Side-chain substitutions in a nanobody against a bacterial PilZ domain-containing protein

The target, a PilZ domain-containing protein: MADSVDSMEKRRHQRRKVKITALLKMGIYLSGRGYAKDISLSGMCLVAPNLFKFIKQSQINDYLGAHIRIMFPSHALTVTGTLVRIDSAKGEGALAITNTSNDDAWQNICSG

The starting nanobody, numbered sequentially along the chain: EVQLVESGGGLVQAGGSLRLSCVASGIGANVDGMAWYRQPPGNERDWVATIHDDIIVYADSVKGRFTVSRDNAKNTLYLQMNSLEPEDTATYYCWDFVNAIWGQGTLVTVSS

Predicted complex (target, then binder):
Amino acid sequence: MADSVDSMEKRRHQRRKVKITALLKMGIYLSGRGYAKDISLSGMCLVAPNLFKFIKQSQINDYLGAHIRIMFPSHALTVTGTLVRIDSAKGEGALAITNTSNDDAWQNICSG
Amino acid sequence: EVQLVESGGGLVQAGGSLRLSCVASGIGANVDGMAWYRQPPGNERDWVATIHDDIIVYADSVKGRFTVSRDNAKNTLYLQMNSLEPEDTATYYCWDFVNAIWGQGTLVTVSS
Repeated sequence: MADSVDSMEKRRHQRRKVKITALLKMGIYLSGRGYAKDISLSGMCLVAPNLFKFIKQSQINDYLGAHIRIMFPSHALTVTGTLVRIDSAKGEGALAITNTSNDDAWQNICSG
Repeated sequence: EVQLVESGGGLVQAGGSLRLSCVASGIGANVDGMAWYRQPPGNERDWVATIHDDIIVYADSVKGRFTVSRDNAKNTLYLQMNSLEPEDTATYYCWDFVNAIWGQGTLVTVSS
């Protein structure tokens, strides 16, 4: 039991593979459609080629740290966070979660 | 505090049409980042359509028959429902992803 805190922290980052349709908003003017391909309590990876493929390699650092809002119609749920990685070739982005509109619902979705 | 009020539900014969309205009011109300859901009698609430910026997405079961539109001056979201089928019978709700609030619902009954 000495690692109970470490075990809870590992579960917080444990990723579940999913395919959940997502609508995305970055800043004031950038929006897109995609899906979450994996999720955890602390983050997710998003596939949204119509948003992320148009970011040039030279621009990636300009977008890291940007606030992003994710809307999941299937769950009537909003999740917000900051963009921490962009793979423009794959049309993917990863975010660190800062807030949800329903923490219990998010926890349930992540538990599977 | 934002409030959502749906209207326009009623009894209609199969093949008929109805237009639903969702009026958003209160400080911070607008008609973006919003969706229509429906709850058939004795069933869970199902997603129907979402509008976010210029992106409108429909559930497969309503594509081609239902159309979402909005009037920003009236803070009103619309759902035009054509070619109604008995399976469309449900209480219809609007949902605001930004404020995490539901309307009270409006009942649509489609008779054969």

All structures and binding effects described here were computed, and only experiments could confirm them.

1. The first mutant carried G33L, in the nanobody's CDR1, and predicted affinity decreased sharply. The glycine had only grazed target M71, and with leucine the model found no reliable binding arrangement. A greasy side chain might seem a natural partner for methionine, but the target's K25 and R69 also lay nearby, and leucine probably added bulk without offering anything to their positive charges.

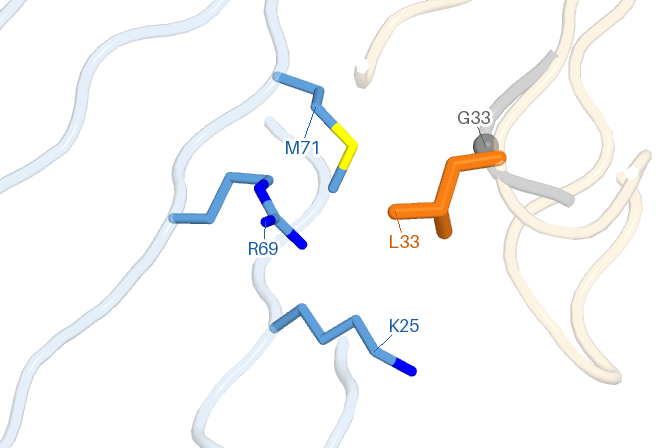
G33L near target K25, R69 and M71, with the old side chain in gray, the new one in orange and target residues in blue. Dashes in these pictures mark polar contacts in a single prediction; a bond that most other predictions lack is treated as absent in the text.

2. D32S, one position earlier in CDR1, was predicted to be harmless, with no real gain either. The aspartate had made only glancing contact with target K25. Serine formed no lasting contact, and nanobody D53 stopped resting against target S31. The acid at position 32 seemed too peripheral to contribute much, and the starting sequence remained the working design.

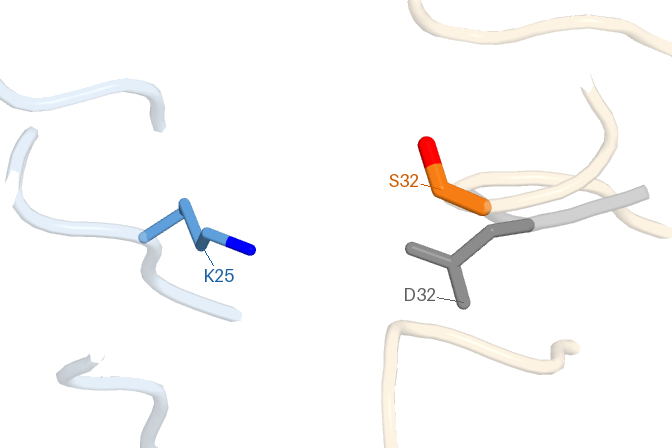
D32S beside target K25.

3. In CDR3, the substitution F97W was predicted to be damaging. The phenylalanine had lain against target M71, F72, P73, A76 and L77, while its backbone hydrogen-bonded to T78. The tryptophan mutant could not be placed with confidence. Although it kept an aromatic side chain, the larger ring system may not have fitted this largely hydrophobic patch.

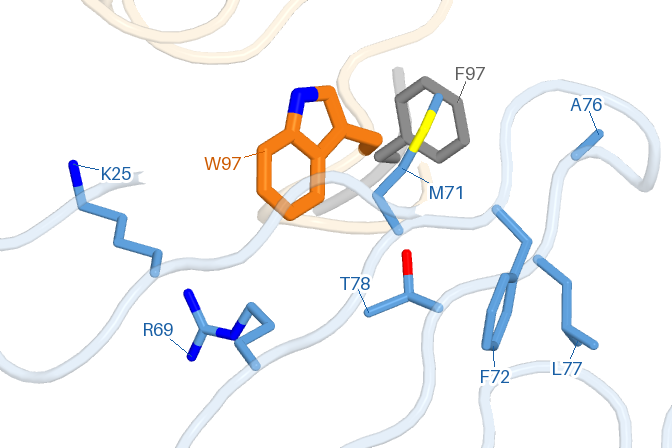
F97W with target M71, F72, A76, L77 and T78, along with K25 and R69.

4. The next mutant combined D53S and I55L in CDR2 with F97S and A100F in CDR3. Predicted affinity fell steeply, and no dependable complex emerged. Nanobody D53 had formed a salt bridge with target K25 and a hydrogen bond with S31, I55 had covered target S31 and G32, and A100 had brushed S101. The serines removed both a charge partner and the ring at 97, either of which could have been costly, but the blame could not be assigned to one substitution.

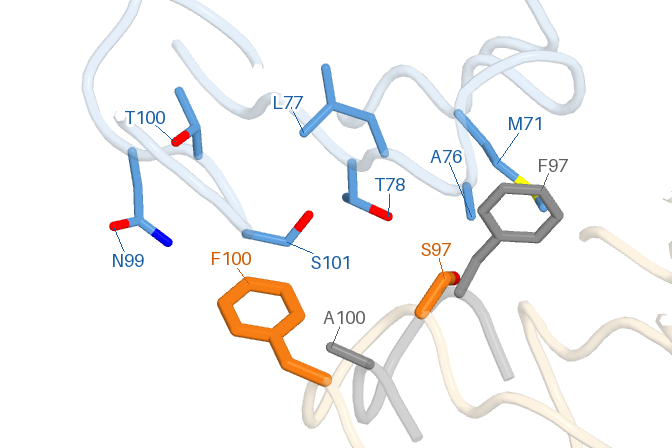
F97S and A100F, from the combined mutant, with target M71, A76, L77, T78 and S101.

5. I55V was predicted to be very harmful. The isoleucine had rested on the target strand at S31 and G32, whereas the valine mutant had no well-defined position on the target. Such small residues leave a shallow surface, and a side chain one carbon shorter may have failed to reach it. Even so, the old contacts hardly accounted for so large an effect.

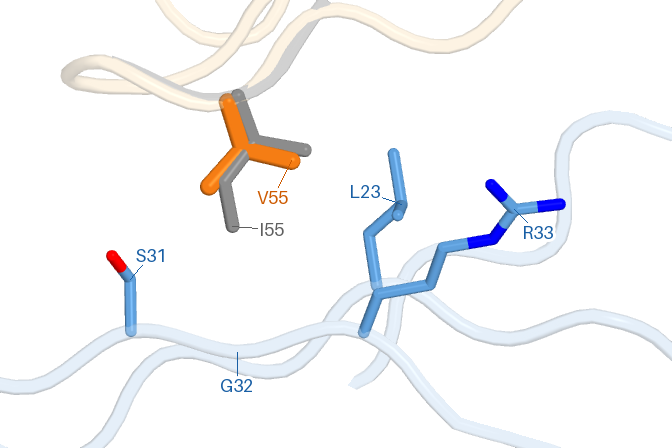
I55V near target L23, S31, G32 and R33.

6. Together, D32Y, D53H, F97V and A100P were predicted to be severely damaging. The binding geometry became uncertain, so there were no new contacts to interpret. The mutant gave up the nanobody's acids near target K25, shrank the side chain facing M71 and P73, and put a conformationally restricted proline into CDR3 near target S101. Their separate costs remained unknown.

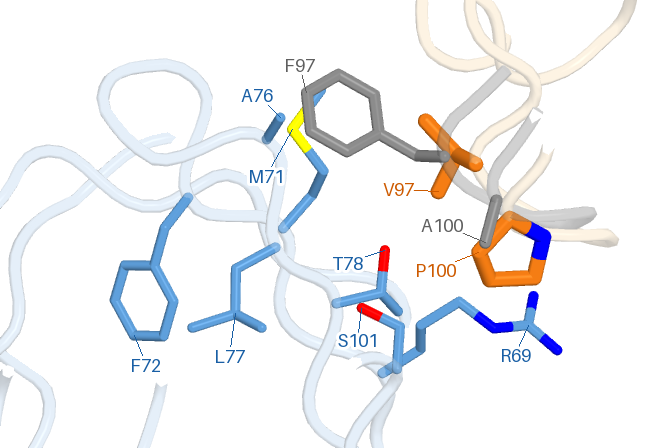
F97V and A100P, from the combined mutant, with target M71, F72, A76, L77, T78 and S101.

7. With W95G, at the base of CDR3, predicted affinity decreased greatly. The tryptophan had leaned on target A76, and without it the model could not settle on a complex. Glycine removes the whole side chain and loosens the backbone, so the ring may have been supporting the nanobody's own binding surface as well as touching the target.

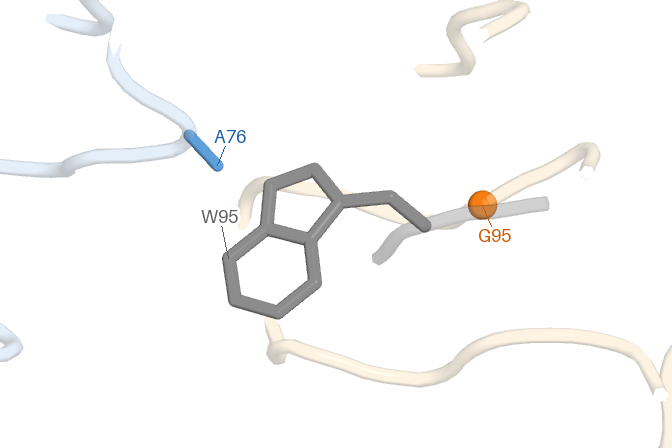
W95G opposite target A76.

8. W95E, at the same position, was predicted to be highly damaging. It too gave no trustworthy arrangement. Glutamate offered a side chain of some length, but its charge had no partner in the methyl group of target A76. The glycine and glutamate results both suggested that this position needed a large, mostly nonpolar surface.

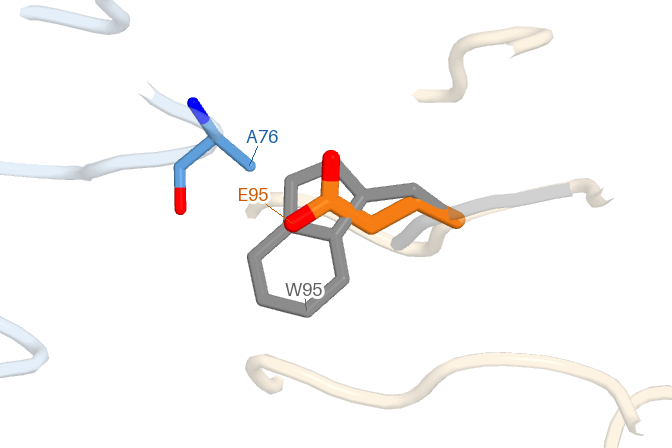
W95E opposite target A76, with the mutant laid onto the earlier design's pose.

9. G33E, in CDR1, was predicted to be advantageous. Where glycine had scarcely reached target M71, glutamate lay against it and formed salt bridges with target K25 and R69. Nanobody F97 lost its contact with target F72, but the trade was evidently favorable. Since leucine had fared badly here, the gain probably came from complementary charge more than from filling space. This mutant became the working design.

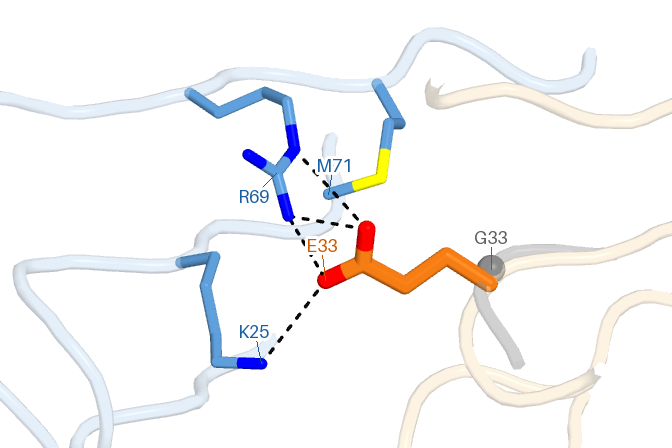
G33E with target K25, R69 and M71.

10. On that background, H52T in CDR2 caused a large decrease in predicted affinity. The histidine had touched target L23, K25, S31 and M71 and hydrogen-bonded to the backbone of L24. Threonine kept only M71. Elsewhere, nanobody D53 lost its hydrogen bond to target S31 and F97 slipped off P73, while new contacts from V57 to target L23 and from F97 to L77 did not compensate. Threonine was perhaps too small to span this part of the sheet.

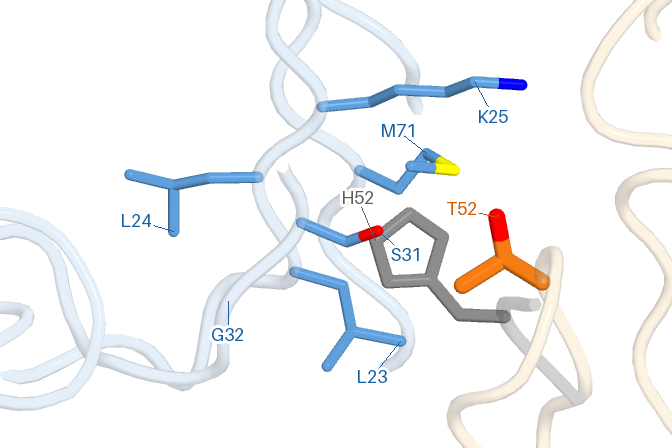
H52T with target L23, L24, K25, S31, G32 and M71.

11. F97R was predicted to be strongly harmful. In the working design, the phenylalanine covered target M71, P73 and A76 and kept its backbone hydrogen bond to T78. With arginine, no credible complex was obtained. A positive charge probably suited neither this nonpolar surface nor the nearby target R69.

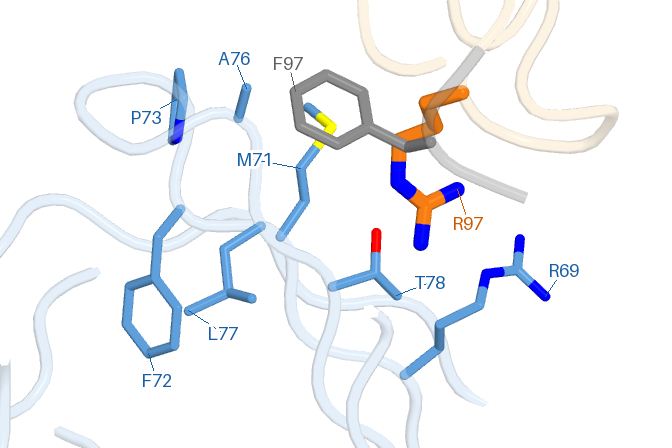
F97R with target R69, M71, F72, P73, A76, L77 and T78.

12. Predicted affinity decreased with F97I. Isoleucine retained target M71 and the backbone hydrogen bond to T78, but let go of P73 and A76. Nanobody W95 picked up target M71 and L77, while E33 lost M71 and H52 lost K25 and S31. Hydrophobicity alone thus seemed insufficient, and exchanging the flat ring for a branched chain appeared to disturb contacts as far away as CDR2.

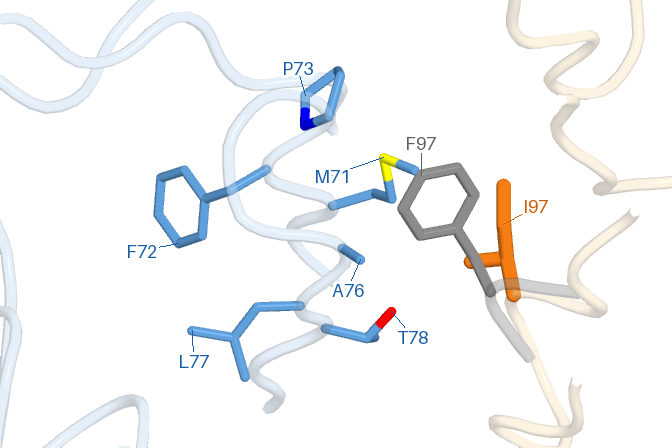
F97I with target M71, F72, P73, A76, L77 and T78.

13. The charge reversal E33K was predicted to be extremely damaging. Glutamate had paired with target K25 and R69, and the lysine mutant found no convincing position on the target. Lysine would be expected to repel both residues. Alongside the leucine result, this supported the inference that nanobody position 33 favored a negative charge.

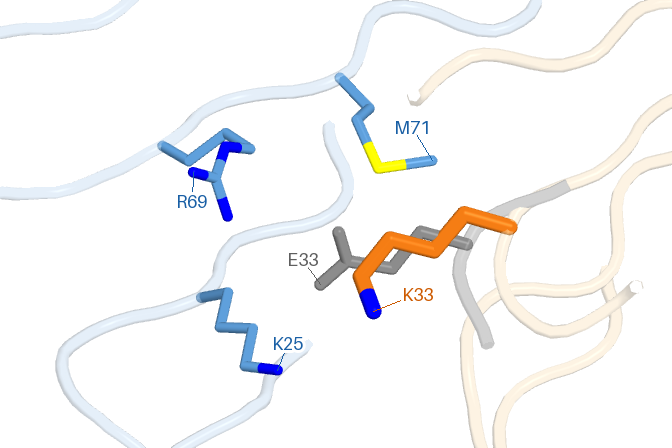
E33K facing target K25, R69 and M71.

14. For F97L, predicted affinity dropped a long way. Leucine touched only target M71, losing P73, A76 and the backbone hydrogen bond to T78. Nanobody E33 and H52 also came away from M71. The missing hydrogen bond might explain why leucine fared worse than isoleucine in these surroundings. The working design still carried only G33E.

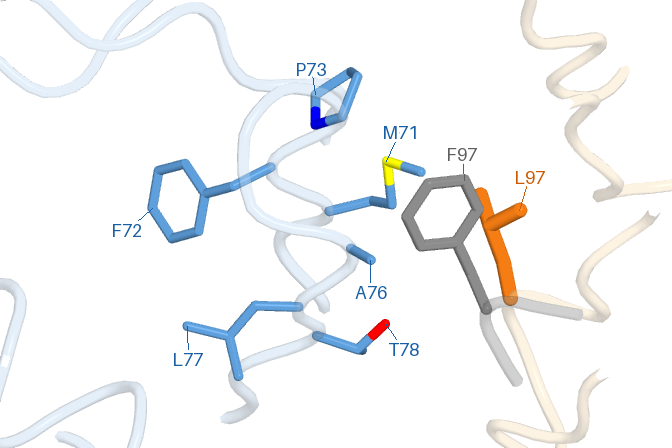
F97L with target M71, F72, P73, A76, L77 and T78.

15. V57D, in CDR2, was predicted to be helpful. Valine had simply rested against target R33, whereas aspartate formed a salt bridge with it, and nanobody I55 gained contact with the same arginine. As with G33E, an acid had replaced a neutral residue beside a basic one on the target, which probably explained the gain. V57D joined G33E in the working design.

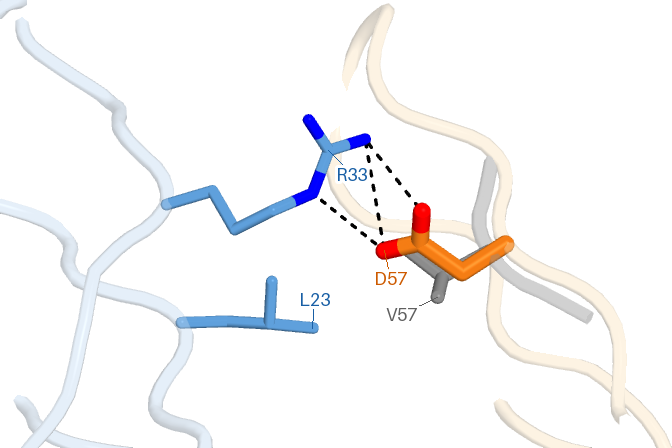
V57D with target L23 and R33.

16. A mutant bearing I55G, D57G, F97K and A100L showed a steep decrease in predicted affinity. Its placement on the target was unreliable. The glycines removed the side chain covering target G32 and R33, as well as the salt bridge to R33. Lysine brought charge to the patch around M71, and leucine added bulk near target S101. Earlier mutants made the first three substitutions plausible culprits, though this one could not separate them.

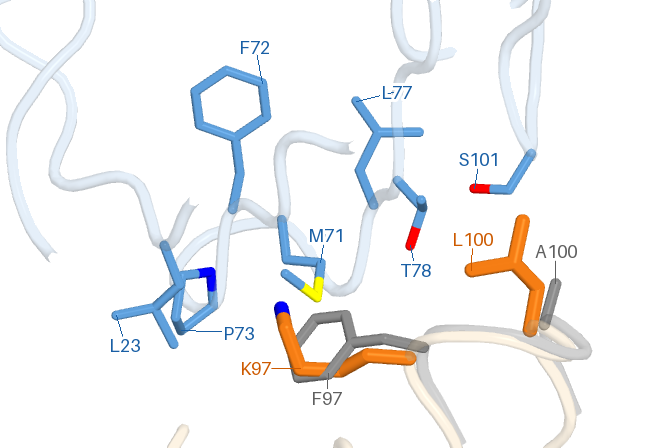
F97K and A100L near target M71, P73, L77, T78 and S101, with the combined mutant laid onto the earlier design's pose.

17. With H52I, I55L, F97L and A100D combined, predicted affinity increased. In CDR2, I52 lay against target K25, giving up the histidine's contacts with L23, S31 and the L24 backbone. L55 left target R33 and spread across L23, S31 and G32. In CDR3, L97 touched target M71 and T78 without the old backbone hydrogen bond, and D100 made firmer contact with S101 than alanine had. The nanobody's framework Y37 and CDR2 T50 gained M71, E33 shifted its packing from M71 to K25, and D53 lost its hydrogen bond to S31. F97L had been very harmful on its own in an earlier background, so the result suggested that neighboring side chains had repacked to accommodate it. No single substitution could take the credit, and all four entered the working design.

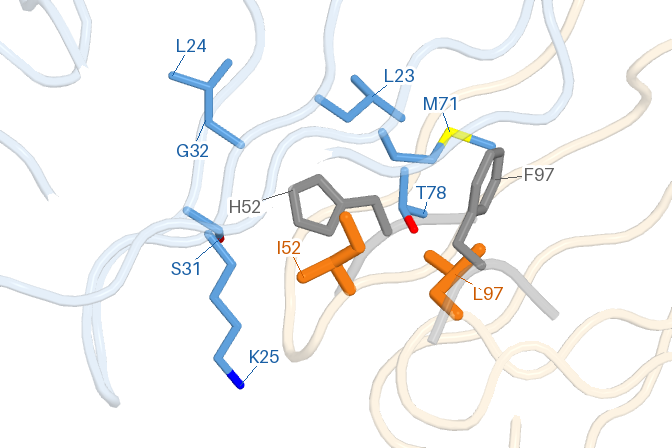
F97L and H52I, from the combined mutant, with target L23, L24, K25, S31, G32, M71 and T78.

18. D100E, in CDR3, was predicted to be harmful. Like aspartate, glutamate touched target S101, and it added a hydrogen bond to T78. The contacts therefore did not explain the loss, although ordering a longer, more flexible side chain may have cost more than the bond returned. The working design kept D100.

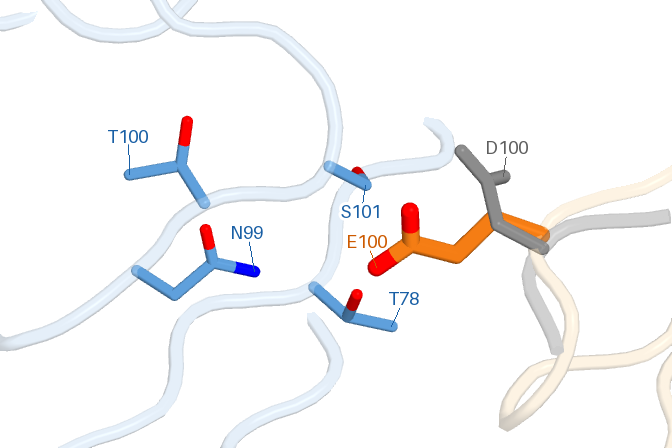
D100E with target T78, N99, T100 and S101.

The best design overall was mutant 17, carrying G33E, H52I, I55L, V57D, F97L and A100D. Its interface was modelled with confidence, and its predicted binding was far better than that of the starting nanobody.

The final sequence: EVQLVESGGGLVQAGGSLRLSCVASGIGANVDEMAWYRQPPGNERDWVATIIDDLIDYADSVKGRFTVSRDNAKNTLYLQMNSLEPEDTATYYCWDLVNDIWGQGTLVTVSS

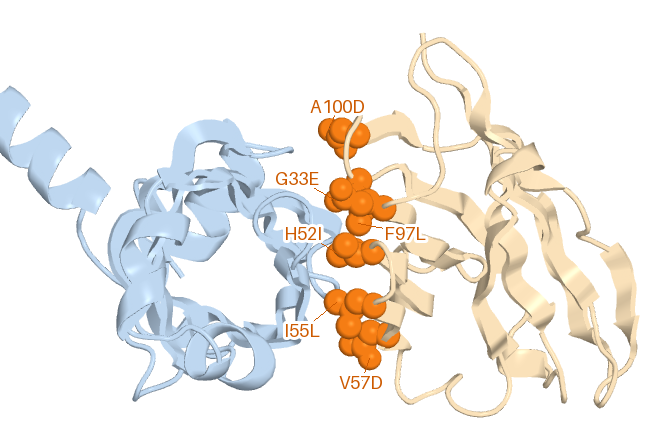
The whole final complex, with the target in pale blue, the nanobody in pale orange and the side chains that differ from the start as orange spheres.

Above all, the predictions favored acids facing the target's basic residues: nanobody E33 against K25 and R69, and D57 against R33. Each helped as a single substitution. Nanobody D53 also paired with K25, although it was never changed alone.

Beside these charges, the predictions favored well-fitted hydrophobic side chains. Nanobody W95 and L97 shared the target surface formed by M71, A76, L77 and T78, supported by the unchanged framework residues Y37, W47 and W102 around P73 and A76. In CDR2, T50, I52 and L55 together covered target L23, K25, S31 and G32. Position 97 depended on context: phenylalanine beat every single replacement tried, and leucine succeeded only alongside other substitutions. At the edge, aspartate was preferred to glutamate at 100, while serine could replace aspartate at 32 with little effect.

The choices to avoid, according to the predictions, were leucine or lysine at nanobody position 33, glycine or glutamate at 95, tryptophan or a positive charge at 97, and the smaller side chains threonine at 52 and valine at 55.